Interviewer: The target is YcnE, a putative monooxygenase from Bacillus: MIVLQAYIKVKPEKREEFLSEAQSLVQHSRAEEGNAQYDLFEKVGEENTFVMLEKWKDEAAMKFHNETAHFQGFVAKGKELLSAPLDVVRTELSE

The starting binder is an antibody Fv: VH: QITLKESGPTLVKPTQTLTLTCTFSGFSDSTTNIDISWIRQPPGKALEWLASIWFNDLEVYNPSLKSRLTVTKDTSKNQVVLTMTNMDPVDTATYYCARVYHLDLDYWGQGTLVTVSS VL: DIQMTQSPSSLSTSVGDRVTITCRASQDISDLLAWYQQKPGKAPKLLIYDADTLQSGVASRFSGSGSGTDFTFTISSLQPEDVATYFCQQTKSLHITFGQGTKLEIK

The predicted pose of the binder on its target:
Amino acid sequence: MIVLQAYIKVKPEKREEFLSEAQSLVQHSRAEEGNAQYDLFEKVGEENTFVMLEKWKDEAAMKFHNETAHFQGFVAKGKELLSAPLDVVRTELSE
Amino acid sequence: QITLKESGPTLVKPTQTLTLTCTFSGFSDSTTNIDISWIRQPPGKALEWLASIWFNDLEVYNPSLKSRLTVTKDTSKNQVVLTMTNMDPVDTATYYCARVYHLDLDYWGQGTLVTVSS
Amino acid sequence: DIQMTQSPSSLSTSVGDRVTITCRASQDISDLLAWYQQKPGKAPKLLIYDADTLQSGVASRFSGSGSGTDFTFTISSLQPEDVATYFCQQTKSLHITFGQGTKLEIK
């Protein structure tokens, strides 16, 4: 089991577009066979700072996710929507 | 602080495969957040992007060169490796690796000149 | 892919002069444009990102402006150490593309 915490900083003027794109990303990512969790949270007291909490069964599941249209489509908009690049923390769980 | 350095052969014969290594250091505790691009510059000419590899191992290639390029990352060695097949004299250039930060190229290696000649 | 057209290709001017270089994108890239300086024999150095924001440690005589498809890079008063080739880069697409460069020389 692989856990990802992807920290996301959104441009204030792009908040609504980001939330729309993120909702689509979450919906499609949860439908992937290898996905155990895909949830977006906003930091209390720090508007437009988010974390995506992700759980993937293994490396193969993550590789599949990275090649999906919904993930690549979201990444392609990153410069337009985000004020900084994603900051991803990875943790491996033995079970 | 943050440094990048290209290494590999400086002379390659036509049809051979070029392998270049970018070694990076000075990044924070997590090396999984390193995004690296390879760029080349023929003598006296414009910069040409070749490939990028992202922290999540997403590989992006210049479409005109995609069939000849492979980029890989070994985070345990702090290295990104570029492989380019079927080298030709027109591929003579200085090859750079650079850190990508929000699609800006904010840190560059010094570059390595690769000459393709019989 | 997004193509970047830079002009002029070369420029020769005097110390203290105002220098202007332009860059045009083949499609709307908002303010997602970077400018680089490359001195002879050196790697490029990032000067400006997001069209108009100076990178840390960059002298205030450098500036950028523009949005959409047309962008301008300016040196307010040319110094001897500014002899270099200058490049623009669109930063909208993962397929990185550069302008052809402008070689700046002193008369």
């Amino acid at each position: 089991m692989i856990v990802l915490q992807a920290y996301i900083k959104v441009k204030p003027e792009k908040r609504e577009e980001f939330l729309s794109e993120a909702q689509s990303l979450v919906q499609h990512s949860r439908a992937e066979e290898g996905n155990a969790q895909y949830d977006l949270f906003e930091k209390v007291g720090e508007e437009n700072t988010f974390v995506m909490l992700e759980k993937w069964k293994d490396e193969a599941a993550m590789k599949f996710h990275n090649e999906t249209a919904h993930f690549q489509g979201f990444v392609a908009k990153g410069k337009e929507l985000l004020s900084a690049p994603l900051d991803v923390v990875r943790t491996e769980l033995s079970e | 602080q943050i440094t990048l350095k290209e290494s590999g052969p400086t002379l390659v014969k036509p049809t051979q495969t070029l392998t270049l290594t970018c070694t990076f250091s000075g990044f924070s505790d997590s090396t999984t957040n390193i995004d690296i691009s390879w760029i080349r510059q023929p003598p006296g000419k414009a910069l040409e992007w070749l490939a990028s590899i992202w922290f999540n191992d997403l590989e992006v290639y210049n479409p005109s060169l995609k069939s000849r390029l492979t980029v890989t990352k070994d985070t345990s060695k702090n290295q990104v490796v570029l492989t380019m097949t079927n080298m030709d004299p027109v591929d003579t250039a200085t090859y750079y690796c650079a850190r990508v930060y929000h699609l800006d190229l904010d840190y560059w290696g010094q570059g390595t000149l690769v000459t393709v000649s019989s | 892919d997004i193509q970047m057209t830079q002009s002029p290709s070369s420029l020769s001017t005097s110390v203290g002069d105002r220098v202007t270089i332009t860059c045009r994108a083949s499609q709307d890239i908002s303010d997602l444009l970077a400018w680089y300086q490359q001195k002879p024999g050196k790697a490029p150095k990032l000067l400006i990102y997001d069209a108009d924001t100076l990178q840390s440690g960059v002298a205030s005589r450098f500036s950028g402006s523009g949005s959409g498809t047309d962008f301008t890079f300016t040196i307010s008063s040319l110094q001897p150490e500014d002899v270099a080739t200058y490049f623009c880069q669109q930063t909208k697409s993962l397929h990185i593309t550069f302008g052809q460069g402008t070689k700046l020389e002193i008369k």

Where does it sit?

Designer: Across a helical face, a loop and the adjoining strand. Structures and binding effects alike are computed, not measured, and may be mistaken. H: and L: mark the binder's heavy and light chains, target residues have no prefix, and numbering is sequential along each chain. Each step modifies the parent, the best design so far.

Interviewer: True or false: H to W at position H:102, in CDR-H3, would outperform the starting design.

Designer: False, it is predicted to do far worse. Histidine nestles against K79 and loop residues L82 to P85, hydrogen-bonding to the L82 backbone. Tryptophan yields no reliable pose, perhaps because it is too bulky.

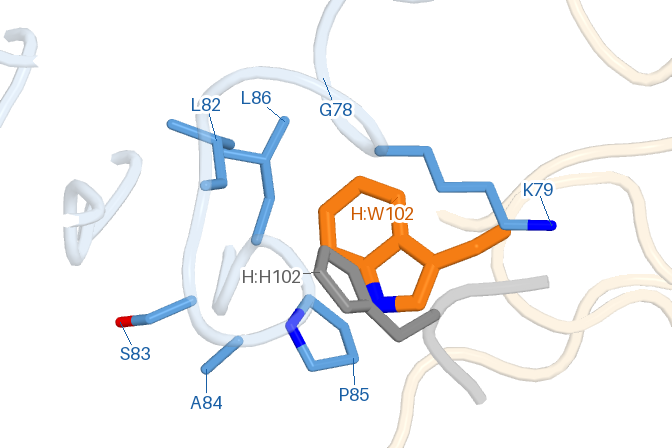
H to W at position H:102 near K79 and P85, with the old side chain gray, the new orange and target residues blue. Throughout, dashed lines are the polar contacts of just the one model drawn; a bond that most other predictions lack is treated as absent in the text.

Interviewer: Does N to M at position H:56, in CDR-H2, make a weaker binder?

Designer: No, a stronger one in the prediction, and it becomes the parent. Methionine gives up asparagine's side-chain hydrogen bond to N66, keeps the backbone one, and reaches L4, M62 and V88. H:F55 also gains F71. A flexible, nonpolar side chain seems to suit this hydrophobic patch.

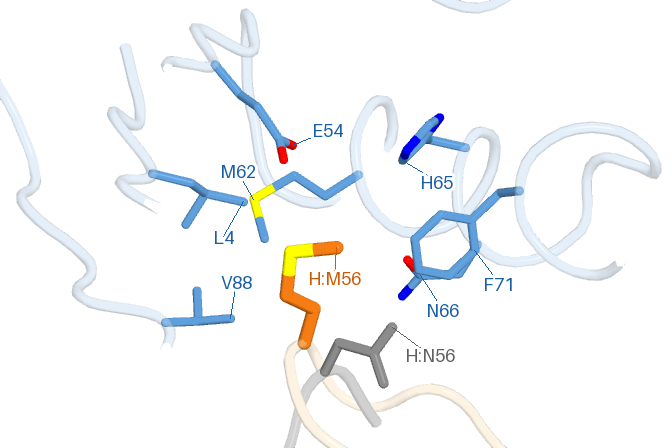
N to M at position H:56, with L4, M62, N66 and V88.

Interviewer: Does F to P at position H:55 reduce affinity?

Designer: No, predicted affinity is about the same, so the parent stays. Phenylalanine lies against F71, L86 and V88, whereas proline only grazes L86. The ring apparently contributes less than its contacts suggest.

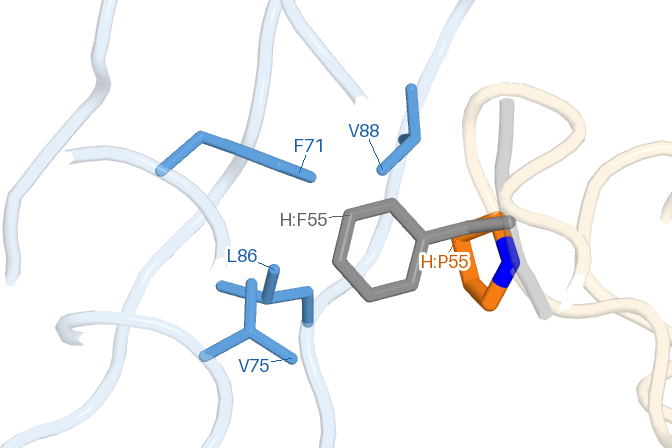
F to P at position H:55, with F71, L86 and V88.

Interviewer: True or false: H to Y at position H:102, with T to N at position L:91 in CDR-L3, would beat the parent.

Designer: False, the pair is expected to underperform. Tyrosine loses S83 and shifts the hydrogen bond from the backbone of L82 to that of A84. Position L:91 skims K79 either way. Neither substitution can be blamed alone.

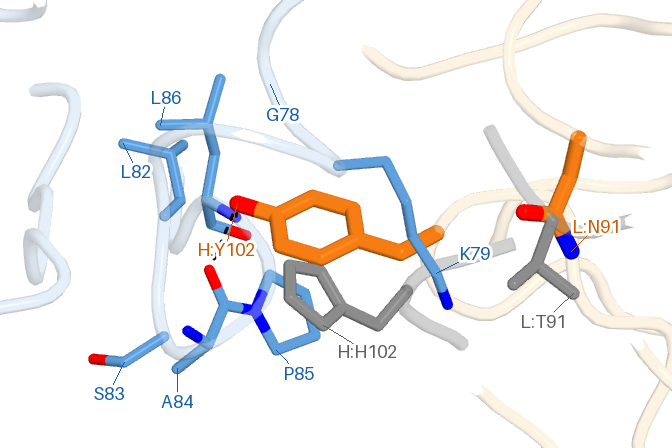
H to Y at position H:102 and T to N at position L:91, with K79, L82 and A84.

Interviewer: Does L to V at both H:58 and L:94 weaken binding?

Designer: Yes, modelled binding is weaker. In CDR-H2, H:V58 settles against N66 but loses leucine's light touches on F71, Q72 and V75. In CDR-L3, L:V94 lets go of V75. Valine may be too short at either position.

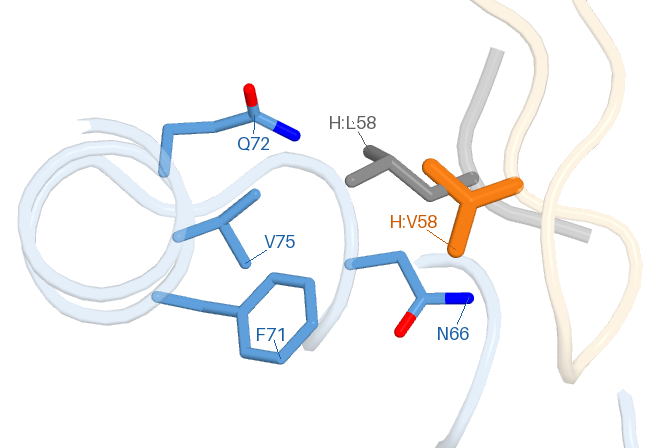
L to V at position H:58, with N66, F71, Q72 and V75.

Interviewer: Does L to S at position H:58, alone, reduce affinity?

Designer: Yes, predicted affinity falls. Serine still brushes N66, F71 and Q72 but misses V75. Even loose nonpolar cover over this helical surface seems useful.

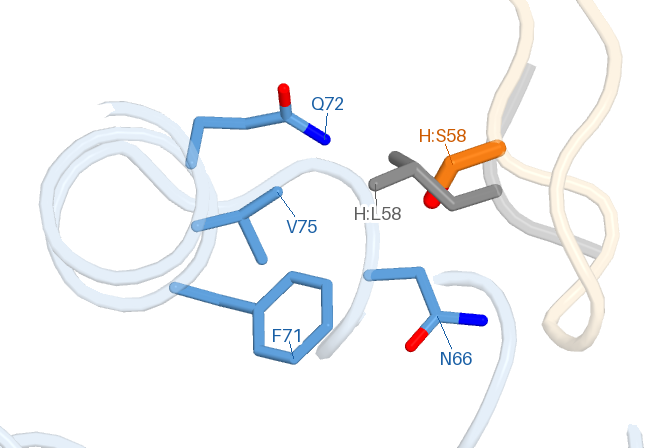
L to S at position H:58, with N66, F71, Q72 and V75.

Interviewer: Would Y to V at position H:101, with H to Y at position H:102, outperform the parent?

Designer: No, it is predicted to fall far behind. In the parent, both residues rest on P85. The variant has no dependable pose, so contacts cannot explain the loss.

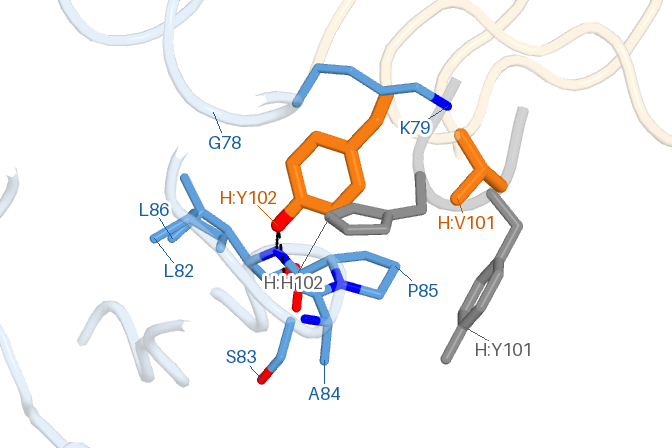
Y to V at position H:101 and H to Y at position H:102, with K79, A84 and P85.

Interviewer: Does M to D at position H:56 make a weaker binder?

Designer: Yes, weaker as computed. The backbone hydrogen bond to N66 survives, but packing against L4, M62 and V88 disappears. A short, charged side chain is probably a poor match for that patch.

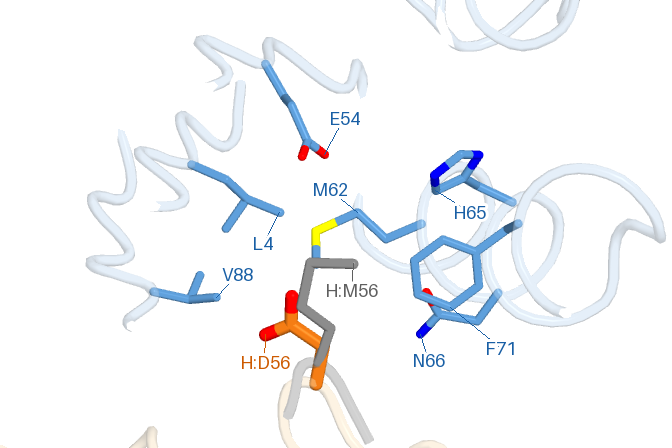
M to D at position H:56, with L4, M62, N66 and V88.

Interviewer: Does T to L at position H:32, in CDR-H1, with H to L at position H:102, reduce affinity?

Designer: No, predicted affinity rises greatly, and both carry forward. H:L102 loses S83 and the hydrogen bond to L82, but keeps its backbone bond to K79 and fits against K79, L82, A84 and P85. Position H:32 trades faint contact with D87 and V88 for faint contact with V89. Elsewhere, H:W54 gains V75 and H:L58 gains Q72. Leucine plausibly suits the loop's nonpolar side chains, though the credit belongs to the pair.

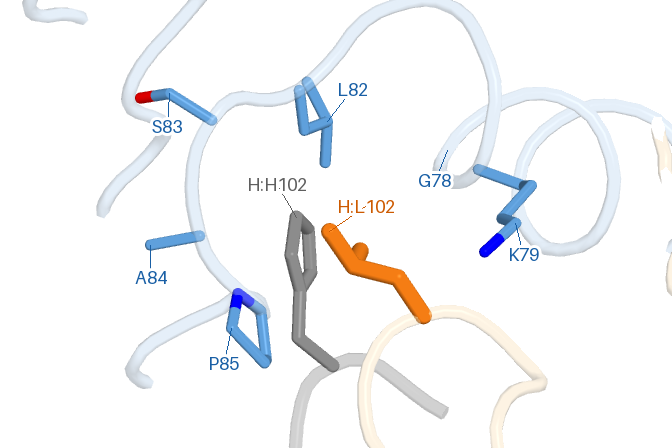
H to L at position H:102, with K79, L82, A84 and P85.

Interviewer: True or false: T to Y at position L:91 would outperform this new parent.

Designer: False, it is predicted to bind far worse. Tyrosine presses on K79, which threonine only skims, and L:K92 gains a salt bridge to E80, but H:W54 loses V75. The larger ring may shift the binder unfavorably.

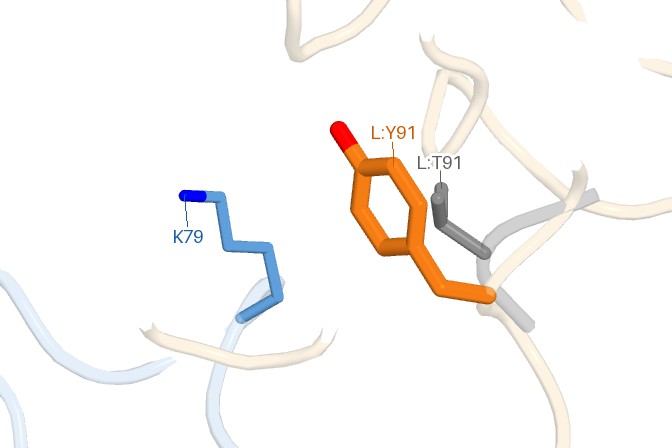
T to Y at position L:91, beside K79.

Interviewer: Does L to D at position H:32, with Y to T at position H:101, weaken binding?

Designer: No, modelled binding is essentially unchanged, and the parent stays. Aspartate loses the slight touch on V89, while threonine still rests on P85. That suggests neither H:L32 nor a ring at H:101 is essential.

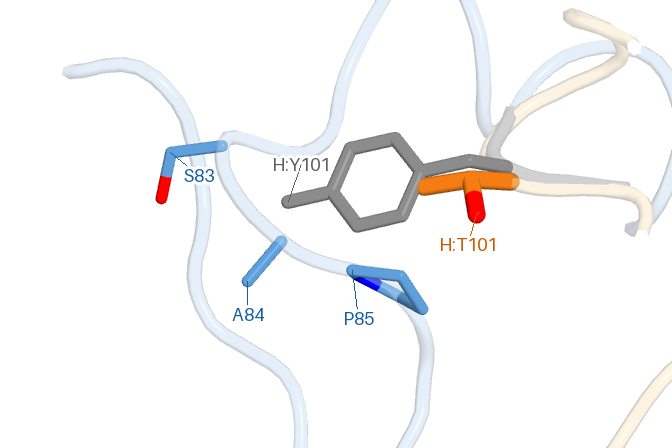
Y to T at position H:101, with S83, A84 and P85.

Interviewer: Does W to Y at position H:54, in CDR-H2, reduce affinity?

Designer: Yes, it lowers predicted affinity. Tyrosine loses tryptophan's hold on V75 and finds no lasting replacement, while H:L102 stops packing against K79. The larger ring probably supplies the necessary reach.

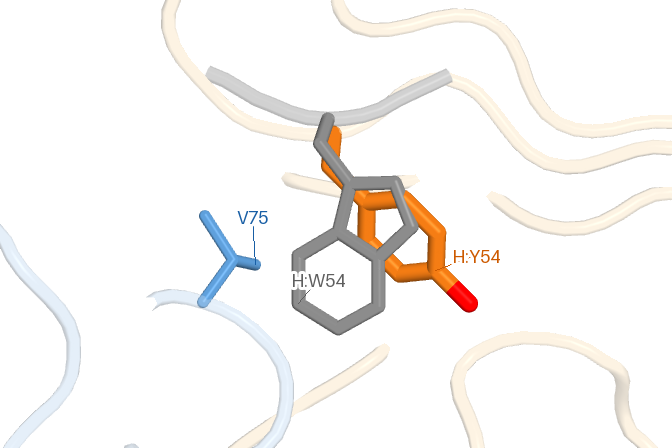
W to Y at position H:54, beside V75.

Interviewer: True or false: F to I at position H:55, with L to M at position H:102, would beat the parent.

Designer: False, it is expected to do much worse. Isoleucine keeps V88 but drops F71, V75 and L86, and H:W54 also loses V75. Methionine retains leucine's contacts. The visible losses lie in CDR-H2, but either substitution could be responsible.

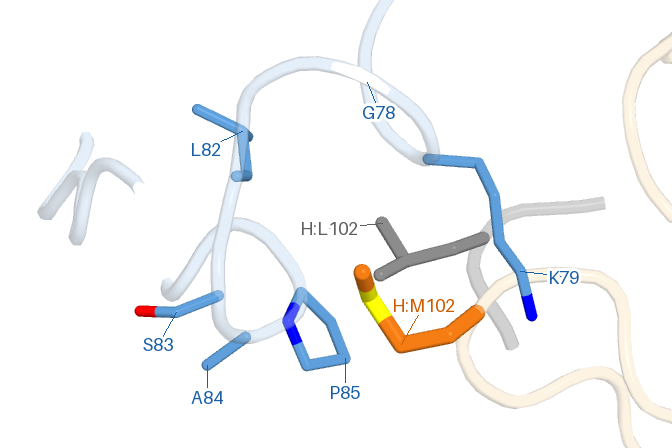
L to M at position H:102, with K79, L82, A84 and P85.

Interviewer: Does F to S at position H:55, with V to L at position H:60, make a weaker binder?

Designer: No, a stronger one by prediction, and this becomes the parent. Serine only grazes L86 and V88, and H:L60 just reaches Q72, where valine has no steady contact. H:M56 loses L4 and H:L58 loses V75, but H:D57 gains a salt bridge to R90. CDR-H2 may resettle, exchanging packing for charge pairing, though neither substitution is isolated.

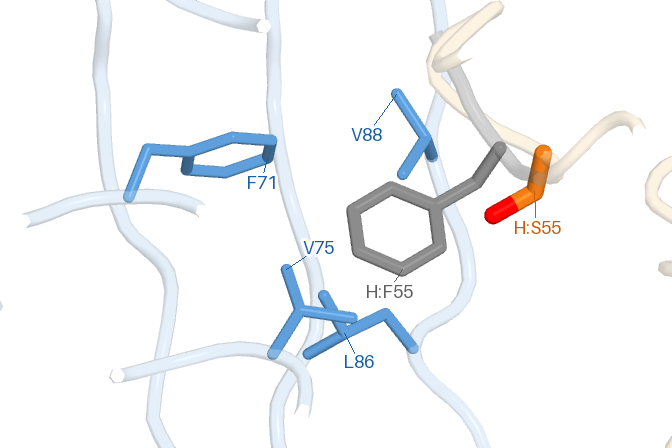
F to S at position H:55, with F71, V75, L86 and V88.

Interviewer: Does L to S at position H:60 reduce affinity?

Designer: Yes, predicted affinity drops sharply. The touch on Q72 goes, along with the H:D57 bridge to R90, H:W54 on V75 and H:L58 on N66. New packing of H:N33 on D87 and H:L58 on V75 does not compensate. Leucine may matter mostly by supporting its own loop.

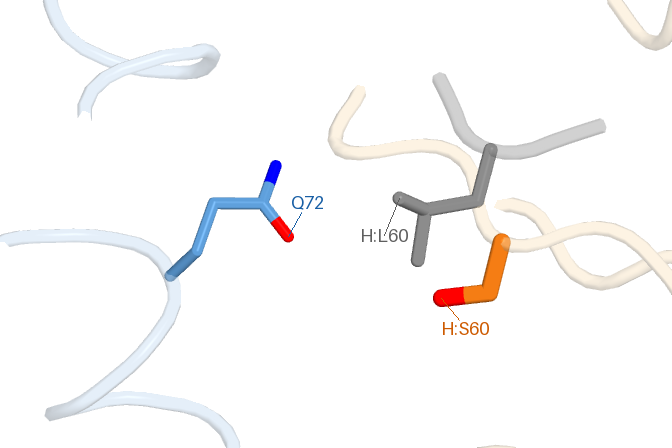
L to S at position H:60, beside Q72.

Interviewer: Would L to R at position L:94 outperform the parent?

Designer: No, it is predicted to underperform by a wide margin. Arginine replaces leucine's packing on Q72, V75 and A76 with a hydrogen bond to Q72. H:M56 regains L4, but H:W54 loses V75, H:L58 loses Q72, and H:E59 loses its salt bridge to K63. A long, charged side chain seems ill suited to this largely nonpolar spot.

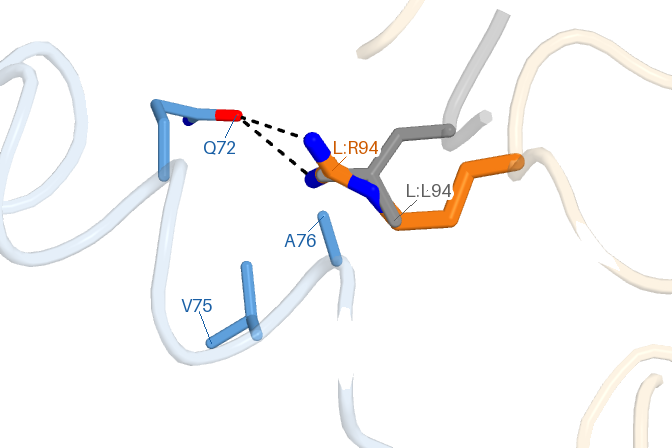
L to R at position L:94, with Q72, V75 and A76.

Interviewer: Which design comes out best overall?

Designer: The one carrying H:L32, H:S55, H:M56, H:L60 and H:L102, with the light chain unchanged. It has a confidently modelled interface and is predicted to bind far better than the start: VH: QITLKESGPTLVKPTQTLTLTCTFSGFSDSTLNIDISWIRQPPGKALEWLASIWSMDLELYNPSLKSRLTVTKDTSKNQVVLTMTNMDPVDTATYYCARVYLLDLDYWGQGTLVTVSS VL: DIQMTQSPSSLSTSVGDRVTITCRASQDISDLLAWYQQKPGKAPKLLIYDADTLQSGVASRFSGSGSGTDFTFTISSLQPEDVATYFCQQTKSLHITFGQGTKLEIK

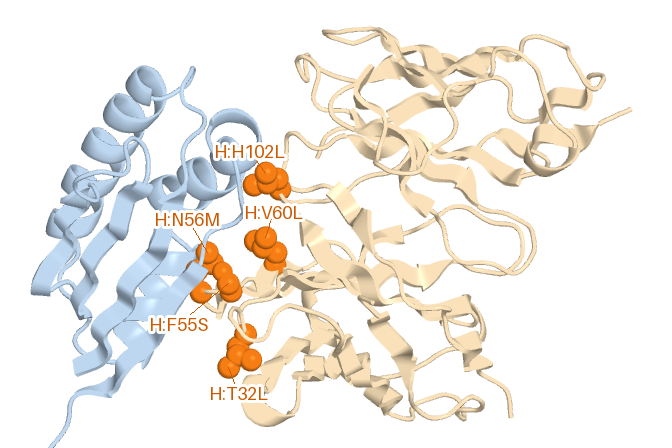
The final complex, with the target pale blue, the binder pale orange and side chains that differ from the start as orange spheres.

Interviewer: What does this target want from a binder?

Designer: The predictions favor well-sized hydrophobic side chains: leucine at H:102 against K79, L82, A84 and P85, methionine at H:56 against F71, L86 and V88, and H:W54, H:L58 and L:L94 along the helical face. They also favor leucine at H:60, paired here with serine at H:55, despite little direct contact.

Polar contacts frame that packing. H:D104 and L:D50 pair with K79, H:D57 with R90 and H:E59 with K63, while H:N33 hydrogen-bonds to D87 and the V88 backbone. None of these binder residues is varied, so their individual worth is uncertain.

The predictions disfavor tryptophan at H:102, tyrosine at L:91 or H:54, aspartate at H:56, arginine at L:94, and serine at H:58 or H:60. Several of the largest predicted losses coincide with H:W54 leaving V75, so that contact looks worth preserving.